The surface this binder covers is made of two helices and a glycine-rich loop, on a response regulator receiver domain-containing protein from Pedobacter. The helices offer hydrophobic side chains interspersed with polar and charged ones, while the loop offers exposed backbone.

Target sequence: MEKVEILVVGCNPEILAVILRLINANEQWNATGAASYAETIDFLQSGTYSLLLLGAGLAEDEETGLRDFASANFPDLKIVDHFGGGSGLLFAEIYQALT

Starting design, a 94-residue helical minibinder: PRWLRYYEEYGYPFPPDDMSEEERKRAEEIFDRIDTELALRLLEAMTPEERKEFFSFAKKNPGLSFMEFLRRFRKVLAEKNPELLEKIEEARRQ

The two are predicted to dock like this:
Amino acid sequence: MEKVEILVVGCNPEILAVILRLINANEQWNATGAASYAETIDFLQSGTYSLLLLGAGLAEDEETGLRDFASANFPDLKIVDHFGGGSGLLFAEIYQALT
Amino acid sequence: PRWLRYYEEYGYPFPPDDMSEEERKRAEEIFDRIDTELALRLLEAMTPEERKEFFSFAKKNPGLSFMEFLRRFRKVLAEKNPELLEKIEEARRQ
Repeated sequence: MEKVEILVVGCNPEILAVILRLINANEQWNATGAASYAETIDFLQSGTYSLLLLGAGLAEDEETGLRDFASANFPDLKIVDHFGGGSGLLFAEIYQALT
Repeated sequence: PRWLRYYEEYGYPFPPDDMSEEERKRAEEIFDRIDTELALRLLEAMTPEERKEFFSFAKKNPGLSFMEFLRRFRKVLAEKNPELLEKIEEARRQ
């Protein structure tokens, strides 16, 4: 069974760990965590992802740069913001983006 | 407890200080399943326009637990969109 690959960006390690656990609980999804702008670029260039989930912690110019880079180089990649709301809203955000 | 404060601030549980690893895992799985199953039922019942309203409210009210997000959303819907409120109430009864 082929899993949907999700790249999660978050600079708060406790929150990032929680988000990764929640996503990986779904057997159809696989989450990889990136803790910085630079790490996110590295993962995008070395792997293949269906969704980029933008968490908290990036500076405004870093977030803008990341969106521009991703859109220019990976036009099929879905980019989603996560604003909280627990596991239910996290699931809803991902599900909506993938369907 | 620290997990309650974390949950209230970011909408994610953090284990209580005195909970065993097994108890914590079980509690997280239960909350995770309840919220995920409810979210799926809500999305399946909503039209595209209702989903737009749902996610717009979420964006305007960040940092809430899923239950608190729904509580506030239901309050607004009682006056503005009773049809969507009923869909949410039906999903919660399951």

One target helix presents I15, V18, R21 and L22. The loop spans H82 to G86 and leads into the other helix, which the binder covers from S87 to Q96.

All structures and outcomes here are computed rather than measured, and each change in binding reflects how a structure prediction model rates that variant's interface. Every round mutates the best design so far, called the reference, and is judged against it.

## Round 1: D35N

Binder D35, in helix 2, only grazes target S87 and G88. What happens when D35N removes its charge but keeps its shape?

Result: The variant is predicted to bind far more weakly, and the model cannot place it reliably on the target. Such light contacts do not explain so large a loss.

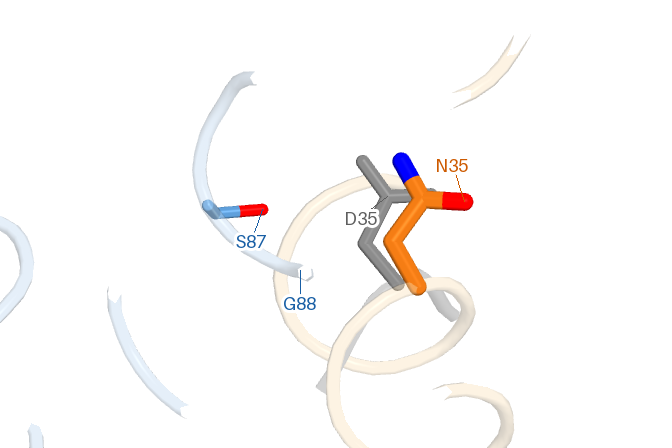
D35N beside target S87 and G88, with the old side chain in gray, the new one in orange and target residues in blue. The close-ups each come from a single predicted structure, whose polar contacts are dashed; the text follows the consensus of the predictions, so the two can differ.

## Round 2: E28R+T36I

In binder helix 2, E28 forms a salt bridge with target R21, and T36 rests against target F91. How does E28R+T36I fare?

Result: It ranks about the same, so the reference stays. R28 puts a positive charge near target R21, while I36 touches target S87 as well as F91. Extra packing may offset the repulsion, or neither change may matter much.

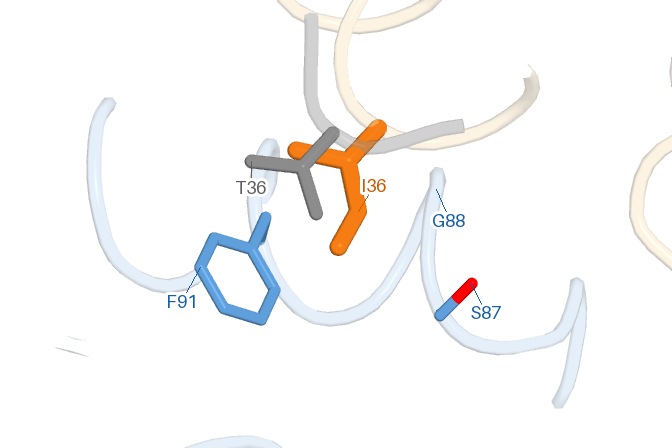
T36I with target S87, G88 and F91.

## Round 3: Y6L+R51F

Binder Y6, in helix 1, lies against target I15, and R51, in helix 3, hydrogen-bonds to target Q96. What does Y6L+R51F do?

Result: The pair is strongly disfavored by the calculation, with no dependable binding pose. A phenylalanine side chain cannot make arginine's hydrogen bond, and leucine is smaller than tyrosine, so either mutation could be responsible.

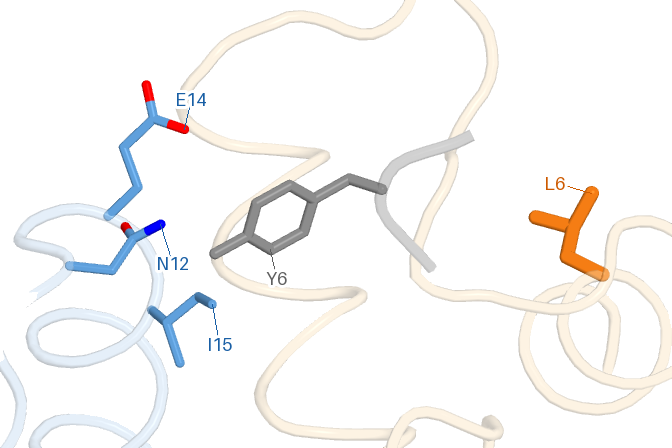
Y6L, overlaid on the reference pose, with target N12, E14 and I15.

## Round 4: F55I

From binder helix 3, F55 spreads across target L89, A92, E93 and Q96. What if F55I trades the ring for a branched side chain?

Result: The design ranks far worse, and its position on the target becomes uncertain. Isoleucine is hydrophobic too, but probably lacks the reach and flat face to cover this stretch of helix.

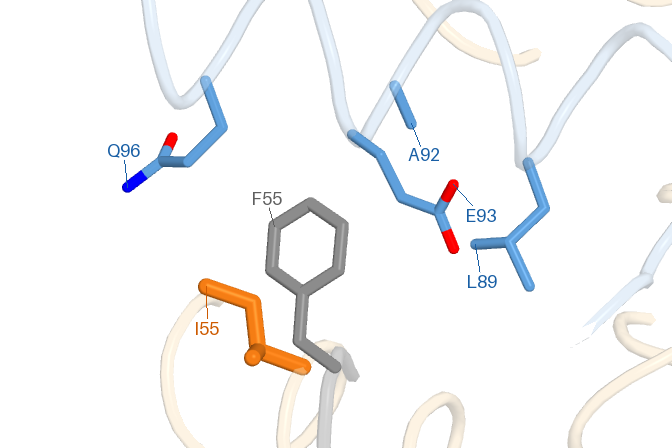
F55I, overlaid on the reference pose, with target L89, A92, E93 and Q96.

## Round 5: F55E

How does the same target patch, from L89 to Q96, respond when F55E replaces the binder's ring with an acid?

Result: Binding is predicted to fall sharply, and no convincing complex emerges. As with isoleucine, losing the ring is a likely cause, perhaps compounded by a negative charge near target E93.

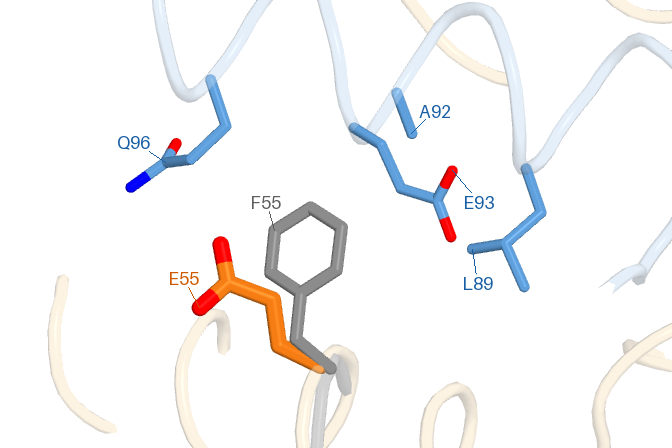
F55E, overlaid on the reference pose, with target L89, A92, E93 and Q96.

## Round 6: T36Y

Binder T36 leans on target F91. What comes of giving that ring an aromatic neighbor with T36Y?

Result: This variant is predicted to bind worse, and the model is unsure where it sits. Isoleucine appeared tolerable here in round 2, so the trouble may be tyrosine's rigid bulk.

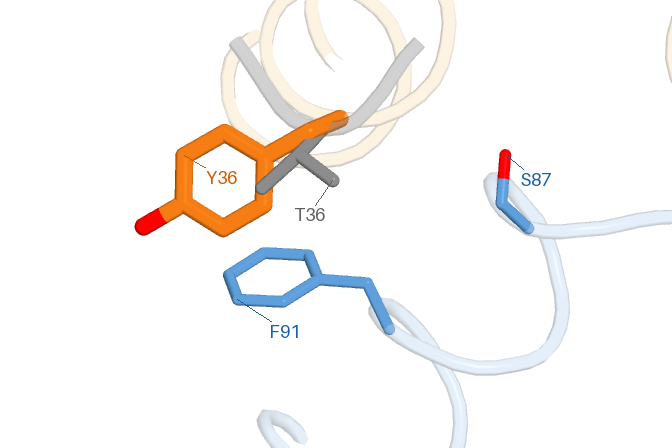
T36Y with target S87 and F91.

## Round 7: R51K+F66Y

Binder R51 hydrogen-bonds to target Q96. F66, in binder helix 4, covers target G88 and L89 and makes a backbone-to-backbone hydrogen bond with G85. What is the effect of R51K+F66Y?

Result: The pair ranks far worse and yields no trustworthy pose. Lysine may miss Q96, or tyrosine's hydroxyl may be buried without a partner; this round cannot separate the two.

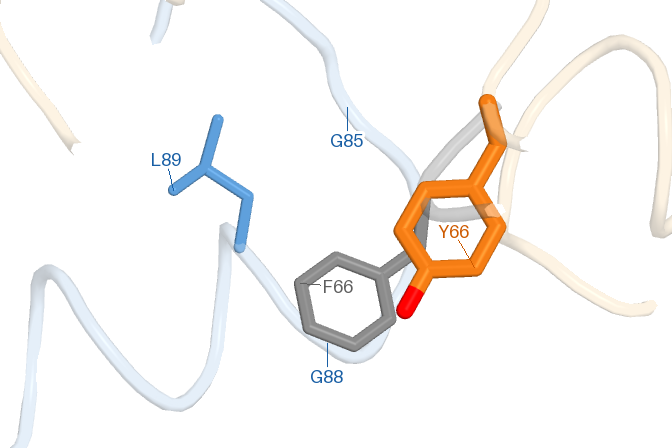
F66Y, overlaid on the reference pose, with target G85, G88 and L89.

## Round 8: F66V

What if F66V puts a small, branched side chain where the binder's ring meets target G88 and L89?

Result: The calculation strongly disfavors it and finds no clear docking arrangement. Glycine has no side chain, so the binder presumably must supply the bulk over G88, and valine supplies little.

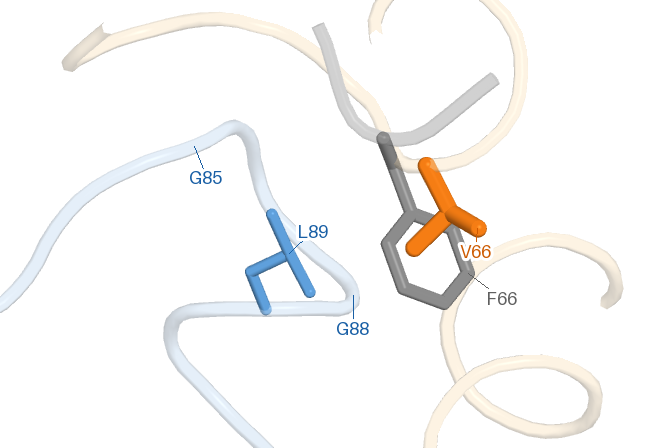
F66V with target G85, G88 and L89.

## Round 9: F66W

How does the design respond when F66W places a larger ring system over target G88 and L89?

Result: It is predicted to bind more tightly, and F66W enters the reference. W66 keeps the same partners, including the backbone bond to target G85. Its broader face probably fills the space over G88 and beside L89 more completely.

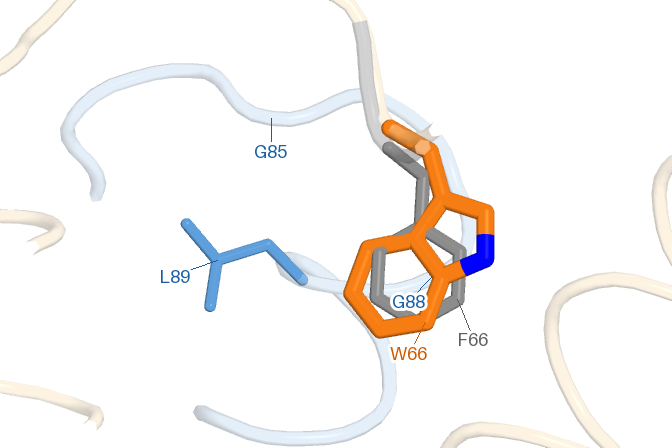
F66W with target G85, G88 and L89.

## Round 10: A58E

Binder A58, in helix 3, sets its methyl group against target L89. What does the longer, charged side chain of A58E do there?

Result: A58E is predicted to diminish binding greatly, leaving the binder without a well-defined placement. The site is probably too tight and too hydrophobic for glutamate.

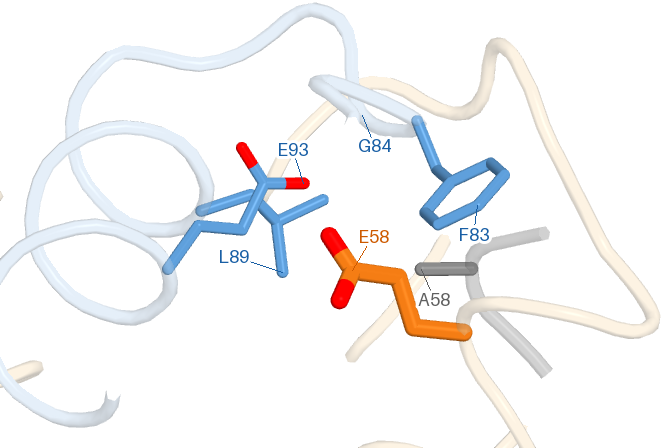
A58E with target F83, G84, L89 and E93.

## Round 11: R51K

Binder R51 reaches target Q96 through a hydrogen bond. How does R51K, which keeps the positive charge, fare by itself?

Result: It ranks far worse, with no reliable model of the complex. Charge alone seems insufficient, and arginine's reach and hydrogen-bonding geometry probably matter. R51K could therefore account for round 7, leaving the effect of F66Y unresolved.

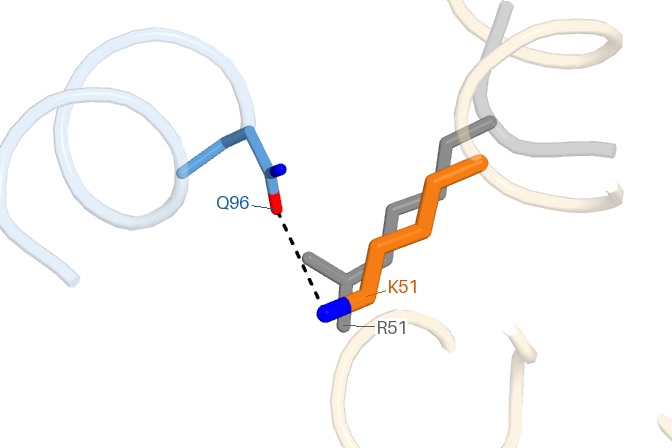
R51K with target Q96.

## Round 12: T36E

Binder T36 sits against target F91. What happens when T36E lengthens it and adds a charge?

Result: The mutation is favored by the calculation and joins F66W in the reference. E36 touches target S87 and F91, and binder D32 gains contact with S87. Meanwhile, binder Y6 and Y12 lose contact with target E14 and I19, respectively. Unlike tyrosine, flexible glutamate may lay its carbon chain along F91 while turning its polar tip toward water.

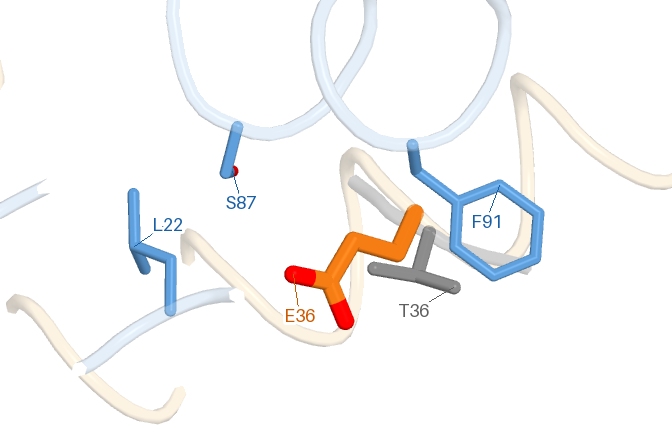
T36E with target L22, S87 and F91.

## Round 13: W66F

Binder W66 covers target G88 and L89 and bonds to the G85 backbone. With E36 in place, what does reverting it through W66F do?

Result: The reversion is predicted to bind much more weakly, so tryptophan stays. F66 retains those partners, but binder F54 loses contact with target A92. The larger ring may both fill its own site and support neighboring packing.

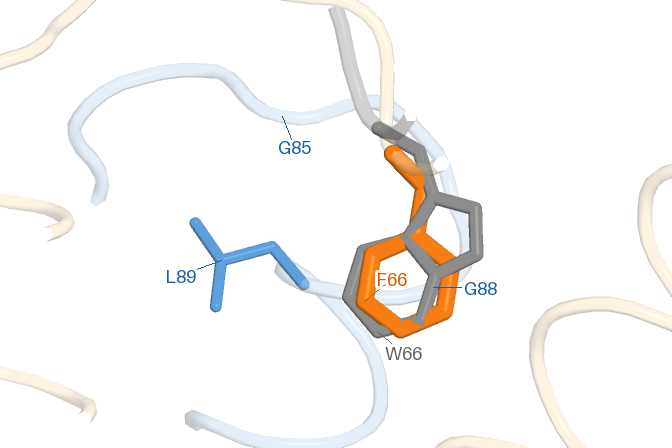
W66F with target G85, G88 and L89.

## Round 14: R2E+D32E

In the reference, R2 of binder helix 1 hydrogen-bonds to target S87. D32, in helix 2, touches target L22 and S87 and also hydrogen-bonds to the latter. What follows from R2E+D32E?

Result: The pair is predicted to boost binding, and both mutations are carried forward. E2 now touches and hydrogen-bonds to target N12. E32 gives up a side-chain hydrogen bond to S87, keeps its packing and the backbone-mediated bond, and forms a salt bridge with target R21, plausibly thanks to its extra length.

Binder Y6 and Y10 also gain contact with target V18, and the backbone of binder E9 bonds to that of target G86. Helix 1 appears to settle differently, though neither mutation can be credited alone.

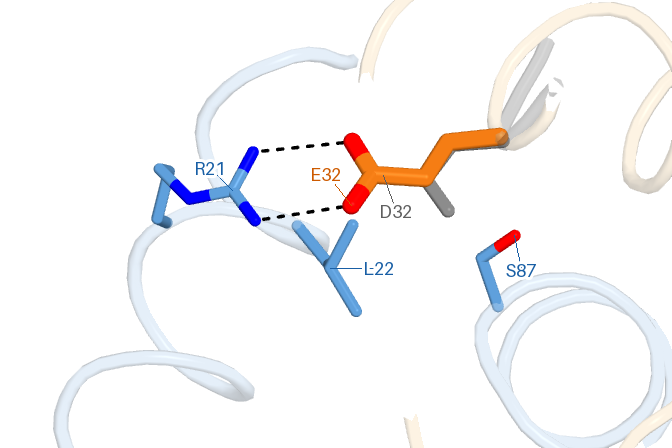
D32E with target R21, L22 and S87.

## Round 15: E2H+A58E

Binder E2 engages target N12, while A58 abuts target L89. How does E2H+A58E compare?

Result: It is heavily disfavored by the calculation, which settles on no credible pose. A58E caused a large predicted loss by itself in round 10 and may be enough here, so little can be said about histidine.

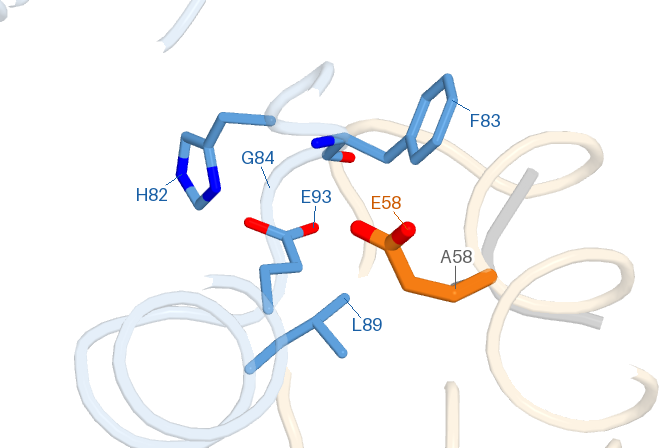
A58E, overlaid on the reference pose, with target H82, F83, G84, L89 and E93.

## Round 16: E44D+A58K

Binder E44, in helix 2, just brushes target Y95, and A58 meets target L89. What if E44D+A58K shortens the first and makes the second positive?

Result: The variant is predicted to bind far worse, and its docking is uncertain. E44D may contribute, but losses with both charges at position 58 suggest that a long, charged side chain fits poorly beside L89.

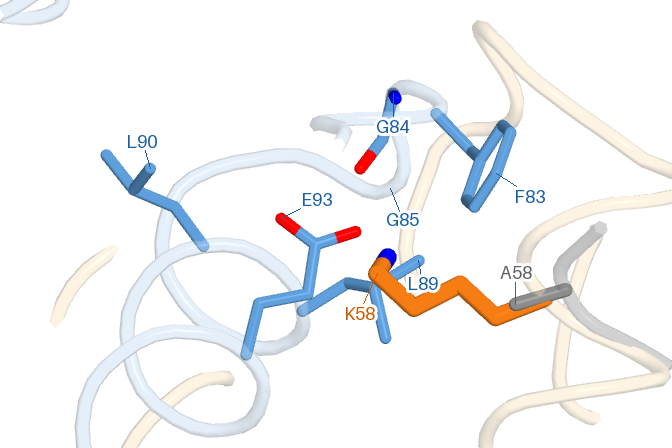
A58K, overlaid on the reference pose, with target F83, G84, G85, L89, L90 and E93.

## Round 17: E9A+L64I

Binder E9, in helix 1, and L64, in a loop, make backbone-to-backbone hydrogen bonds with target G86 and G85, respectively. What does changing their side chains with E9A+L64I do?

Result: The design ranks far worse. I64 keeps its bond, but A9 has no consistent contact with the target. Binder E2 loses its bond to target N12, and Y6 and Y10 come away from target V18. The losses cluster in helix 1, which hints at E9A without isolating it. Side chains may help position a backbone even when the backbone makes the bond.

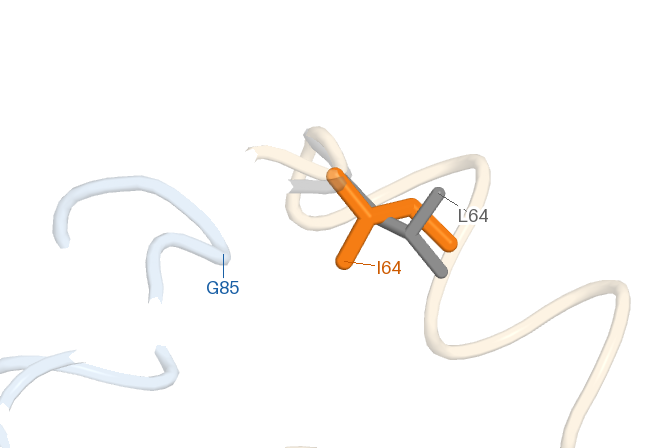
L64I with target G85.

## What this target wants

The best design is the round 14 reference, R2E+D32E+T36E+F66W. It is predicted to bind far better than the start, with a confidently modelled interface.

Final sequence: PEWLRYYEEYGYPFPPDDMSEEERKRAEEIFERIDEELALRLLEAMTPEERKEFFSFAKKNPGLSWMEFLRRFRKVLAEKNPELLEKIEEARRQ

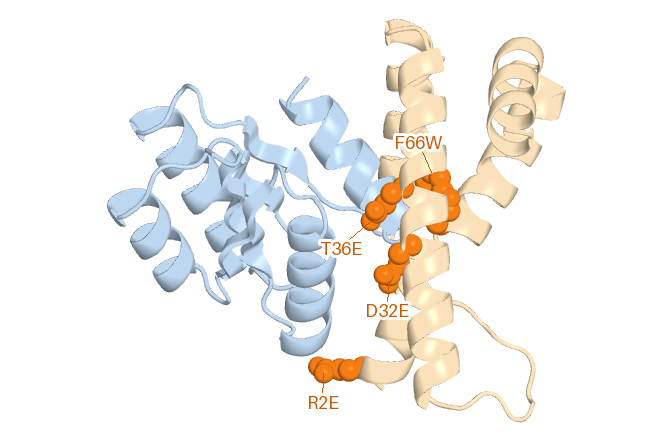
The final complex, with the target in pale blue, the binder in pale orange and side chains that differ from the start as orange spheres.

The predictions favor close hydrophobic coverage of the target helix from S87 to Q96. On the binder, that means tryptophan at 66 over target G88 and L89, phenylalanine at 55 against A92, E93 and Q96, and a small alanine at 58 beside L89. Binder A39, L40, L43, F54 and F69 complete this surface, though none was varied.

Along the target loop, the modelled binder pairs backbone with backbone, its E9, G63 and L64 meeting target G86, F83 and G85, respectively. Binder Y10 links the loop to the other target helix, bonding to H82 and covering V18, I19 and L22.

Among the binder's polar positions, the predictions favor arginine at 51 for target Q96, aspartate at 35 for reasons the contacts leave unclear, and glutamate at 36 along target S87 and F91. Glutamates at 2 and 32, tested together, reach target N12 and R21.

The calculation disfavors smaller side chains at 55 and 66, long charged ones at 58, tyrosine at 36 and the E9A+L64I pair. Chemical similarity offers little protection, since even D35N and R51K each bring a large predicted loss.